Substitutions in a nanobody against Streptomyces superoxide dismutase

The target is superoxide dismutase from Streptomyces, possibly a single domain of it.

Target sequence: MYVVNLHPDPAHGRWAGDVGAALWGAVRSRHGVEHIYAQPAPSGAAVLFLCQPTLADAERAADDVLARCPARFTRGSVVPLTMLVELLAYESNPW

Starting nanobody sequence: EVQLLESGGGEVQPGGSLRLSCAASGFTISDSLMSWYRQAPGKQREWVSVIISPSITQYAESVKGRFTISRDNAKNTLYLQMSSLRAEDTAVYYCAKISFDHDGPTPSYWGQGTLVTVKP

Every structure described here, and every rise, fall or lack of change in binding, is computed rather than measured.

The first mutant has arginine in place of Ile98, in the binder's CDR3 (numbering runs sequentially along each chain). Here the substitution is predicted to keep binding about steady. Ile98 rests against target Leu88, and arginine does too, probably through the hydrocarbon stem of its side chain. Elsewhere, binder Ile52 trades target Leu81 for His35 and Tyr37, while binder Phe100 loses target Asn5 and Leu84. The starting design remains the running best.

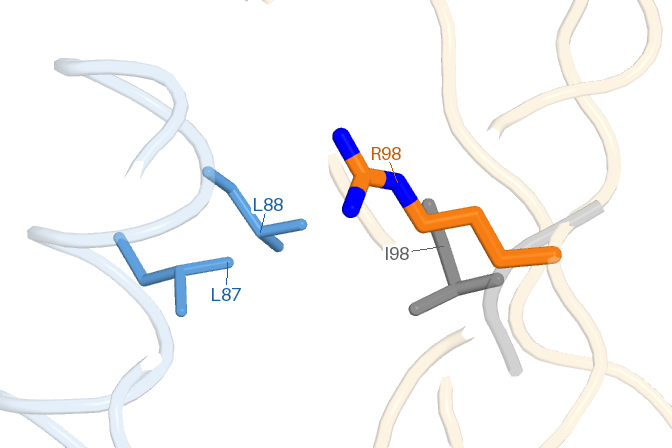
Arginine in place of Ile98 beside target Leu87 and Leu88, with the old side chain gray, the new one orange and target residues blue. These views use one predicted model apiece and draw its polar contacts as dashes; a bond that most other predictions lack is treated as absent in the text.

Next comes glutamine in place of Phe100, also in CDR3. In the computation, this appears to compromise binding. The phenylalanine lies against target Asn5, Val47 and Leu84, whereas the mutant cannot be placed reliably. A flexible polar amide is probably a poor substitute for a ring on this largely nonpolar patch, and Phe100 stays.

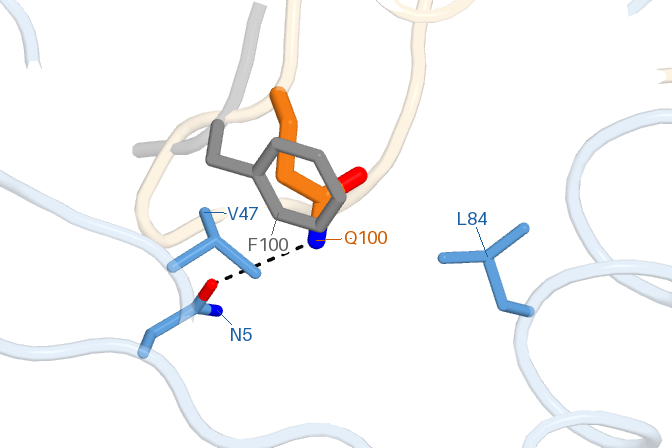
Glutamine in place of Phe100, with target Asn5, Val47 and Leu84.

Serine in place of Pro54 in CDR2 comes together with aspartate in place of Ser99 in CDR3. Set against the running best, this mutant is predicted to bind tighter. Neither position holds a steady contact with the target before or after, so the contacts do not explain the gain, and neither substitution can be singled out. Both are carried forward in the new running best.

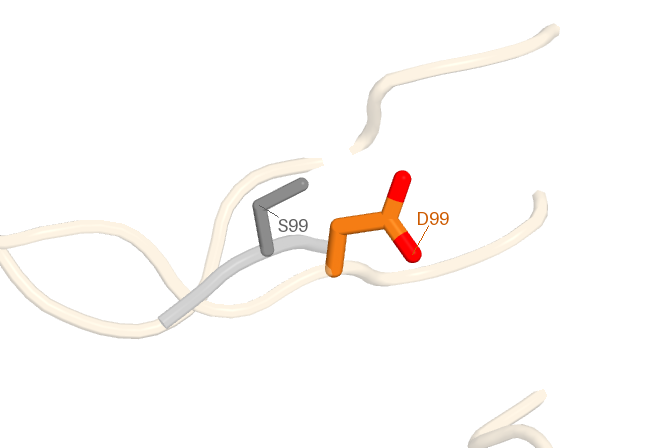
Aspartate in place of Ser99, with no target residue near enough to be drawn.

With tryptophan in place of Ile56 in CDR2, the modeled complex suggests looser binding than the running best. Isoleucine touches target Met1, and tryptophan keeps that contact while reaching target Leu81. However, binder Gln58 loses Leu81, and binder Leu33 loses target Phe49. The large ring may win its contact at the expense of existing packing, and it is not kept.

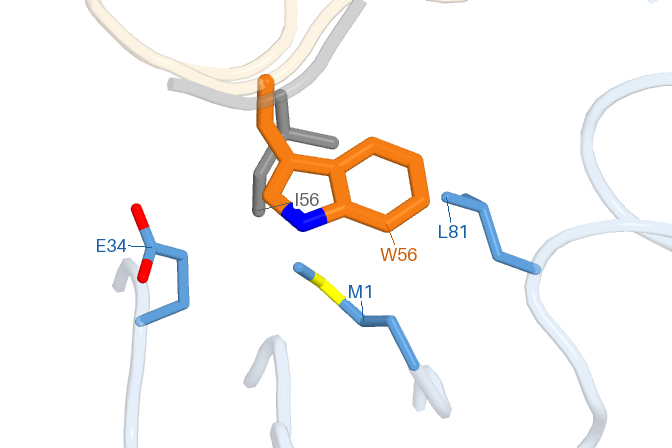
Tryptophan in place of Ile56, with target Met1, Glu34 and Leu81.

Arginine in place of Gln58, in CDR2, is expected to make the binder neither tighter nor looser. Glutamine lies against target Leu81 and Val85, while arginine keeps only Val85. Giving up Leu81 and adding a positive charge seem to have little net effect here. The running best is unchanged.

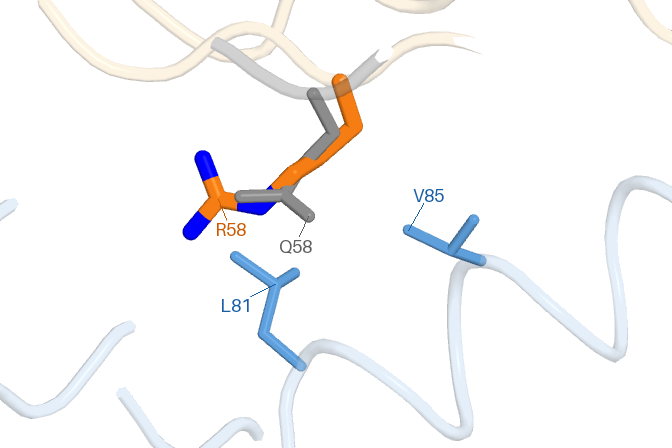
Arginine in place of Gln58, with target Leu81 and Val85.

The next mutant has tryptophan in place of Leu33 in CDR1 and valine in place of Ile52 in CDR2. It is computed to be a far worse binder than the running best. Tryptophan keeps leucine's contacts with target Tyr37 and Phe49 and adds Leu84 and Leu88. Valine retains target Phe49 but loses Leu81 and a backbone hydrogen bond to Tyr37, and binder Pro105 parts from target Leu87. Crowding at 33, thinner packing at 52, or both could be responsible. The pair is dropped.

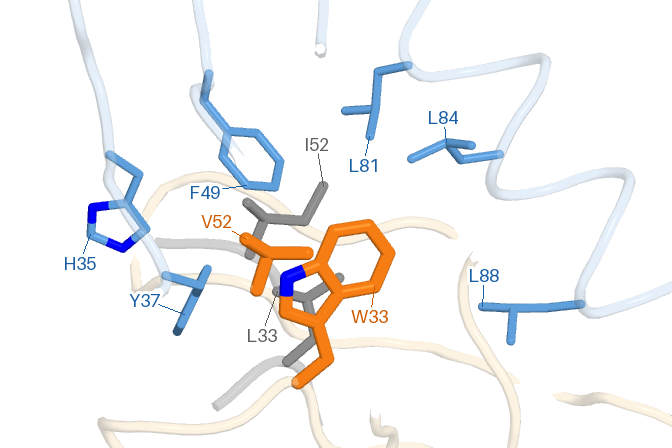
Tryptophan in place of Leu33 and valine in place of Ile52, with target Tyr37, Phe49, Leu81, Leu84 and Leu88.

Arginine in place of Asp31 is combined with asparagine in place of Leu33, both in CDR1. Here predicted binding falls sharply. Asp31 only grazes target Tyr37, but Leu33 sits against the rings of target Tyr37 and Phe49. The mutant has no dependable modeled position. Putting a polar amide against those rings is a plausible cause, although the charge reversal at 31 may contribute. Neither is kept.

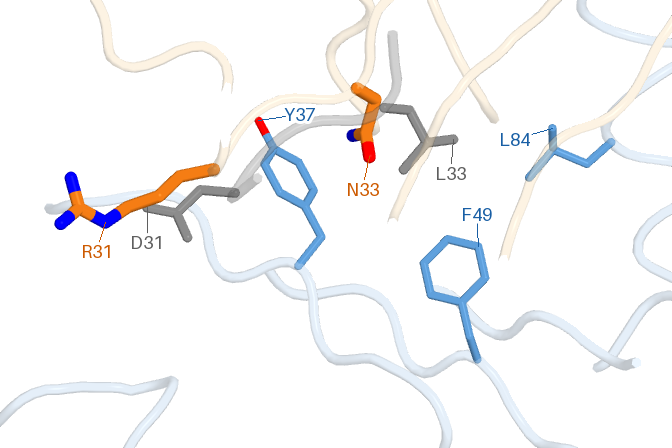
Asparagine in place of Leu33 and arginine in place of Asp31, with target Tyr37, Phe49 and Leu84.

Alanine in place of Ser32 in CDR1, together with glutamate in place of Gln58, appears neutral in the computation. Serine's faint contact with target Tyr37 disappears, and glutamate lies against target Leu81 and Val85 just as glutamine does. Position 58 has now accepted either charge, which suggests that the side chain's carbon stem matters more than its tip. The running best stays as it is.

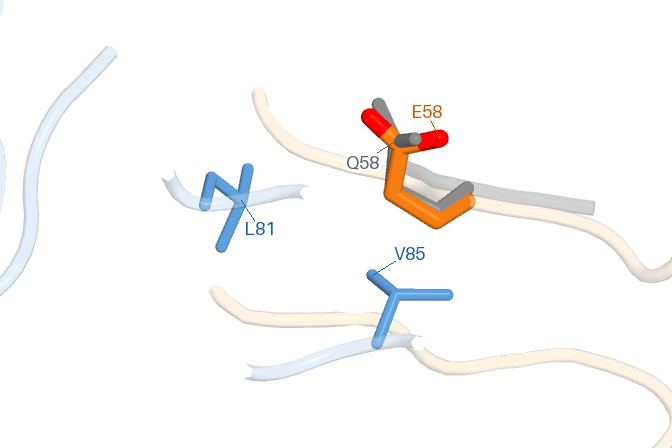
Glutamate in place of Gln58, with target Leu81 and Val85.

Lysine in place of Ser32 is paired with glutamine in place of Pro105 in CDR3. Compared with the running best, this mutant is predicted to bind far more weakly. Ser32 hardly reaches target Tyr37, whereas Pro105 nestles among the target's helical Leu84, Leu87 and Leu88. The mutant's placement is too uncertain to give new contacts. Proline's compact ring probably suits those leucines and stiffens the loop, though a long, charged lysine may add its own cost. Both are set aside.

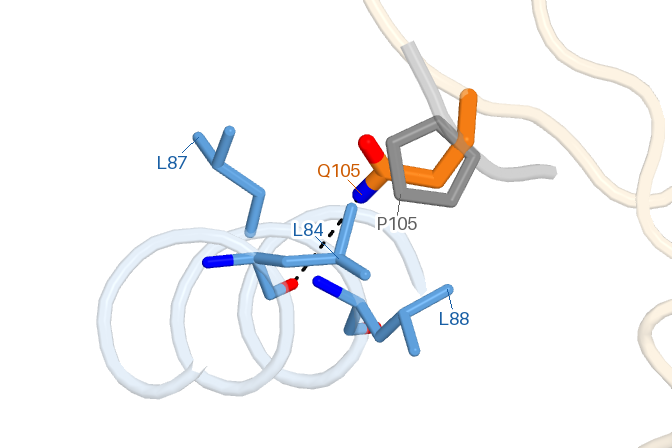
Glutamine in place of Pro105, with target Leu84, Leu87 and Leu88.

For tryptophan in place of Val50 in CDR2 with lysine in place of Phe100, the modeling suggests much looser binding. In the running best, Val50 touches target Leu88, while Phe100 meets target Val47 and Leu84 and makes a backbone hydrogen bond to Gln39. No trustworthy arrangement emerges for the mutant. Tryptophan may be too large for valine's space, and lysine would bring a charge to a nonpolar surface. Neither goes forward.

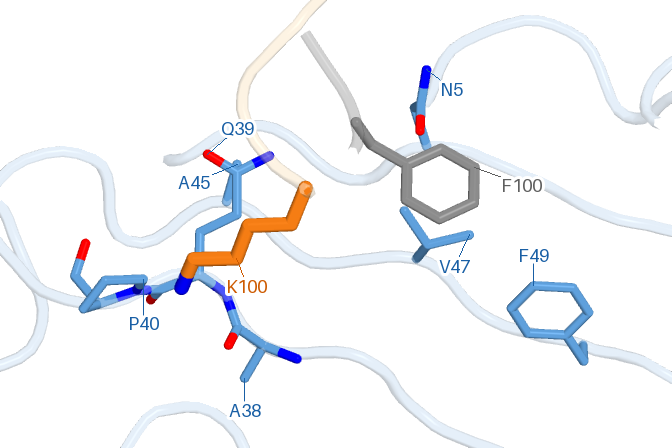
Lysine in place of Phe100, with the mutant laid onto the earlier design's pose near target Asn5, Gln39, Val47 and Phe49.

Valine in place of Ser30 in CDR1, with histidine in place of Phe100, is expected to make a far looser binder. Ser30 only brushes target His35 and Tyr37, so suspicion falls more on the loss of phenylalanine from target Val47 and Leu84. Histidine is aromatic, but smaller and more polar. This remains an inference, since two residues change and the mutant cannot be positioned with confidence. The running best stands.

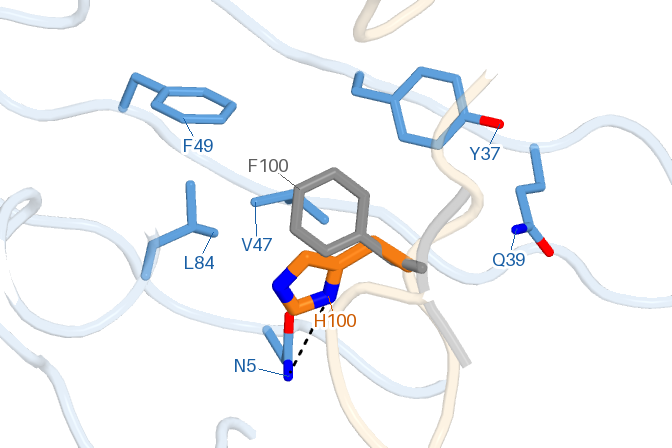
Histidine in place of Phe100, with target Tyr37, Gln39, Val47, Phe49 and Leu84.

The mutant with tryptophan in place of Ile52 is predicted to be a far worse binder than the running best. Isoleucine fits against target Phe49 and Leu81 while its backbone hydrogen-bonds to target Tyr37. With tryptophan, the model finds no convincing fit. Because this substitution is made alone, it suggests that being hydrophobic is not enough at 52, and that size and shape matter too. Ile52 is retained.

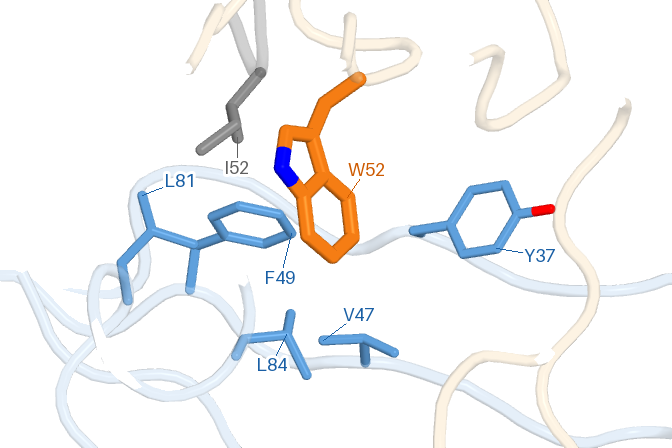
Tryptophan in place of Ile52, with target Tyr37, Val47, Phe49, Leu81 and Leu84.

Glutamine in place of Ile52 is next, along with phenylalanine in place of Ile56. Here computed binding drops steeply. The two isoleucines cover target Phe49, Leu81 and Met1 between them, and where their replacements would sit is unclear. Polarity at 52 could be the problem, as could an aromatic ring at 56, given the earlier result with tryptophan there. Both isoleucines stay.

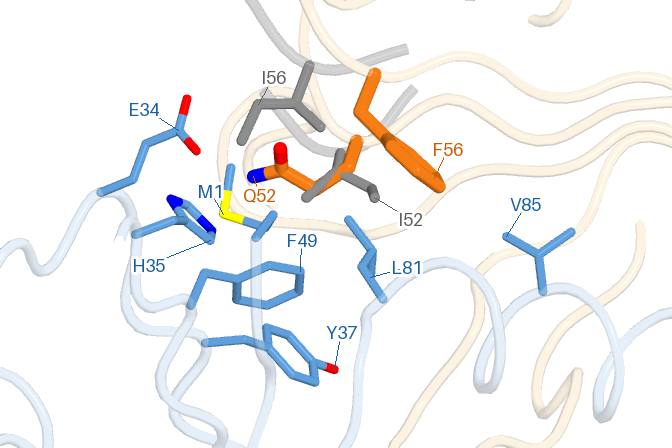
Glutamine in place of Ile52 and phenylalanine in place of Ile56, with target Met1, Tyr37, Phe49 and Leu81.

Leucine in place of Gly104, in CDR3, appears in the computation to boost binding greatly. Glycine has no side chain and makes no lasting contact, whereas leucine reaches target Leu87. Next door, binder Asp103 gains a contact with target Asn5 and a hydrogen bond to His7. The leucine probably covers nonpolar surface on the helix and may also settle the loop so that its neighbor can engage. This mutant becomes the running best.

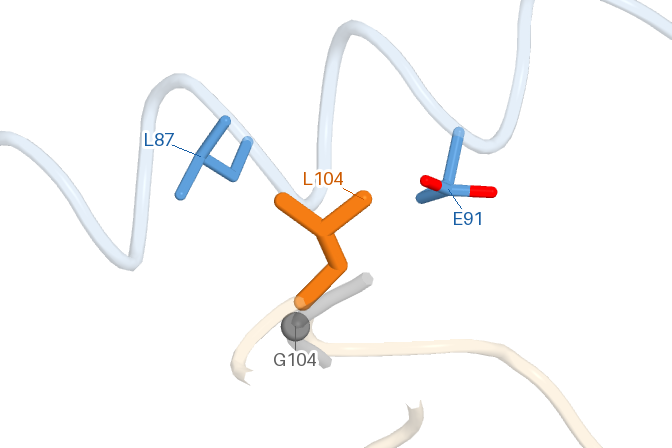
Leucine in place of Gly104, with target Leu87 and Glu91.

Leucine in place of Gln58 comes with arginine in place of Pro105. Versus the running best, this mutant is predicted to bind far more weakly. Leucine keeps glutamine's contacts with target Leu81 and Val85, but arginine leaves target Leu84, Leu87 and Leu88 for Glu91, and the binder shifts. New hydrogen bonds form to target Tyr37, yet binder Asp99 loses the one it has by now made to that residue, and Phe100 loses its bond to target Gln39. Removing proline from the leucine patch seems the likelier cause. Neither substitution is kept.

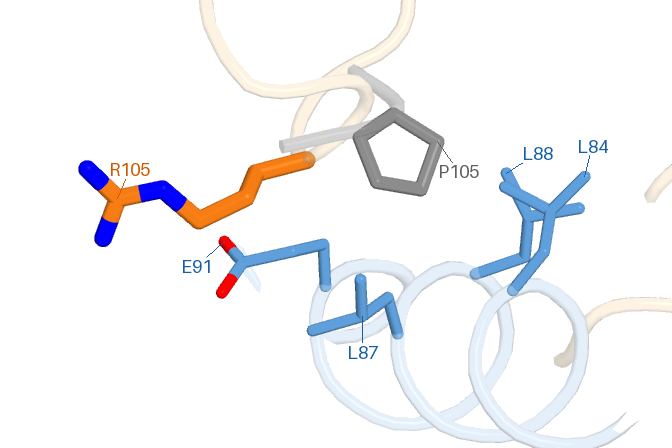
Arginine in place of Pro105, with target Leu84, Leu87, Leu88 and Glu91.

Arginine in place of Gln58 returns, now with isoleucine in place of Lys97 in CDR3. The modeled complex suggests that the pair tightens binding. Arginine again keeps target Val85 and loses Leu81, and isoleucine gives up lysine's glancing contact with target Tyr37. The gains lie in CDR1, where Asp31 now lies against target His35 and makes a backbone hydrogen bond to it, and Ser32 settles onto target Tyr37. The binder's own Tyr37 loses its hydrogen bond to the backbone of target Leu88. Arginine alone is neutral in an earlier background, so Ile97 or the combination may act indirectly. Both join the running best.

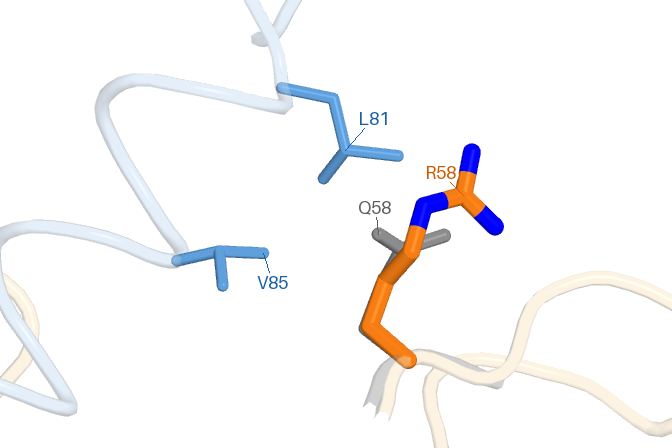
Arginine in place of Gln58, beside target Leu81 and Val85.

Leucine in place of Asp31, with tryptophan in place of Phe100, is expected to make the binder much looser. Leucine loses aspartate's hold on target His35 and merely skims Tyr37. Tryptophan keeps target Val47 and Leu84 and adds Tyr37 and Phe49, but the backbone hydrogen bond to Gln39 goes. So do the bonds from binder Ile52 to target His35 and from binder Asp103 to target Ser77. Broader packing apparently fails to make up for these polar contacts, and the pair is dropped.

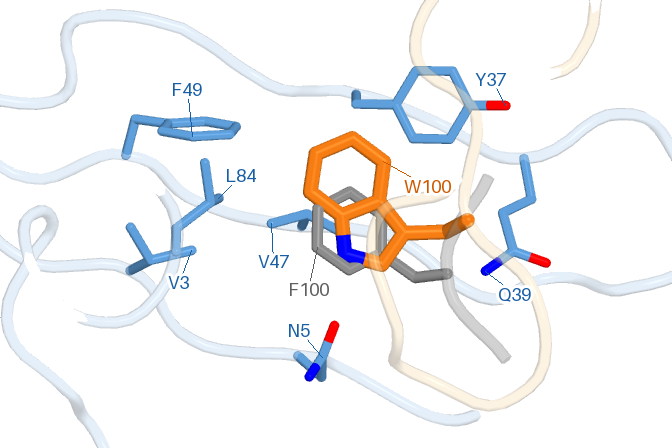
Tryptophan in place of Phe100, with target Tyr37, Gln39, Val47, Phe49 and Leu84.

The mutant with methionine in place of Leu33 and phenylalanine in place of Asp103 is computed to be a far worse binder than the running best. Aspartate hydrogen-bonds to target His7 and to both the side chain and backbone of Ser77. Phenylalanine's ring cannot do this and keeps only the contact with target Asn5. Methionine stays on target Tyr37, adding a backbone hydrogen bond, but exchanges Phe49 for Leu84, and binder Asp31 lets go of target His35. Although new backbone bonds appear elsewhere, the losses at either site may outweigh them. Neither substitution is adopted.

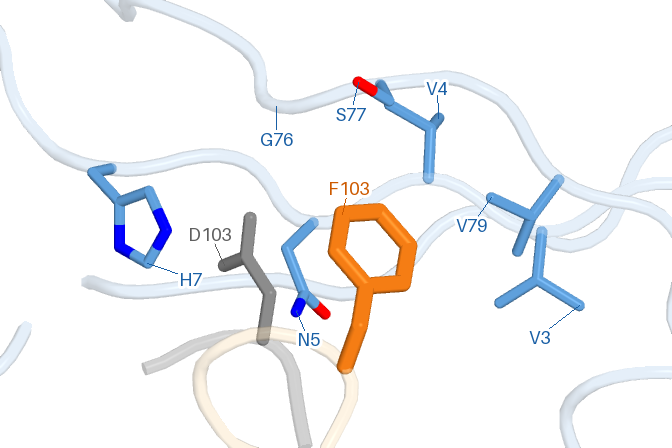
Phenylalanine in place of Asp103, with target Asn5, His7 and Ser77.

The overall best design has serine in place of Pro54, arginine in place of Gln58, isoleucine in place of Lys97, aspartate in place of Ser99 and leucine in place of Gly104. It is predicted to bind far better than the starting design, and its interface is modeled with confidence.

Final nanobody sequence: EVQLLESGGGEVQPGGSLRLSCAASGFTISDSLMSWYRQAPGKQREWVSVIISSSITRYAESVKGRFTISRDNAKNTLYLQMSSLRAEDTAVYYCAIIDFDHDLPTPSYWGQGTLVTVKP

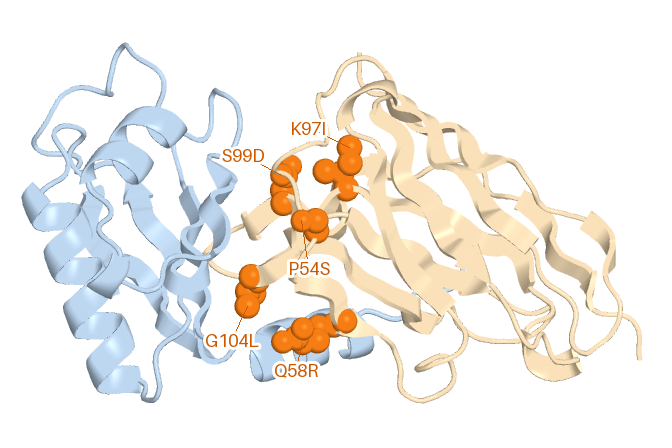
The whole final complex, with the target pale blue, the binder pale orange and the side chains that differ from the start as orange spheres.

Against this target, the predictions favor nonpolar side chains of closely matched size at the center of the interface. Binder Leu33 and Ile52 cover target Phe49 and nearby Tyr37 and His35, and binder Phe100 spans target Val47 and Leu84. Binder Pro105 sits among the helical leucines, with Trp47, Val50 and Ile98 joining it on target Leu88. Leucine is strongly favored over glycine at binder position 104, though its contact with target Leu87 is not among the steady ones in the final model, so part of its benefit may lie in loop shape.

Around that center, the predictions favor polar partners: binder Asp103 for target His7 and Ser77, binder Asp99 for target Tyr37, and backbone hydrogen bonds to target His35 and Gln39. Ser54 with Asp99, and Arg58 with Ile97, are supported as improvements only in pairs. There is room for variation at binder position 58, which accepts glutamine, glutamate or arginine, and at 98, which accepts arginine.

The predictions disfavor tryptophan at 52 or 56 and a polar residue at 100. On the less direct evidence of paired substitutions, they also disfavor replacing Leu33, Asp103 or Pro105. Bulk added just to touch more of the target is best avoided, since the mutants with tryptophan at 33, 56 or 100 all reach new target residues, lose established contacts and are predicted to bind more weakly.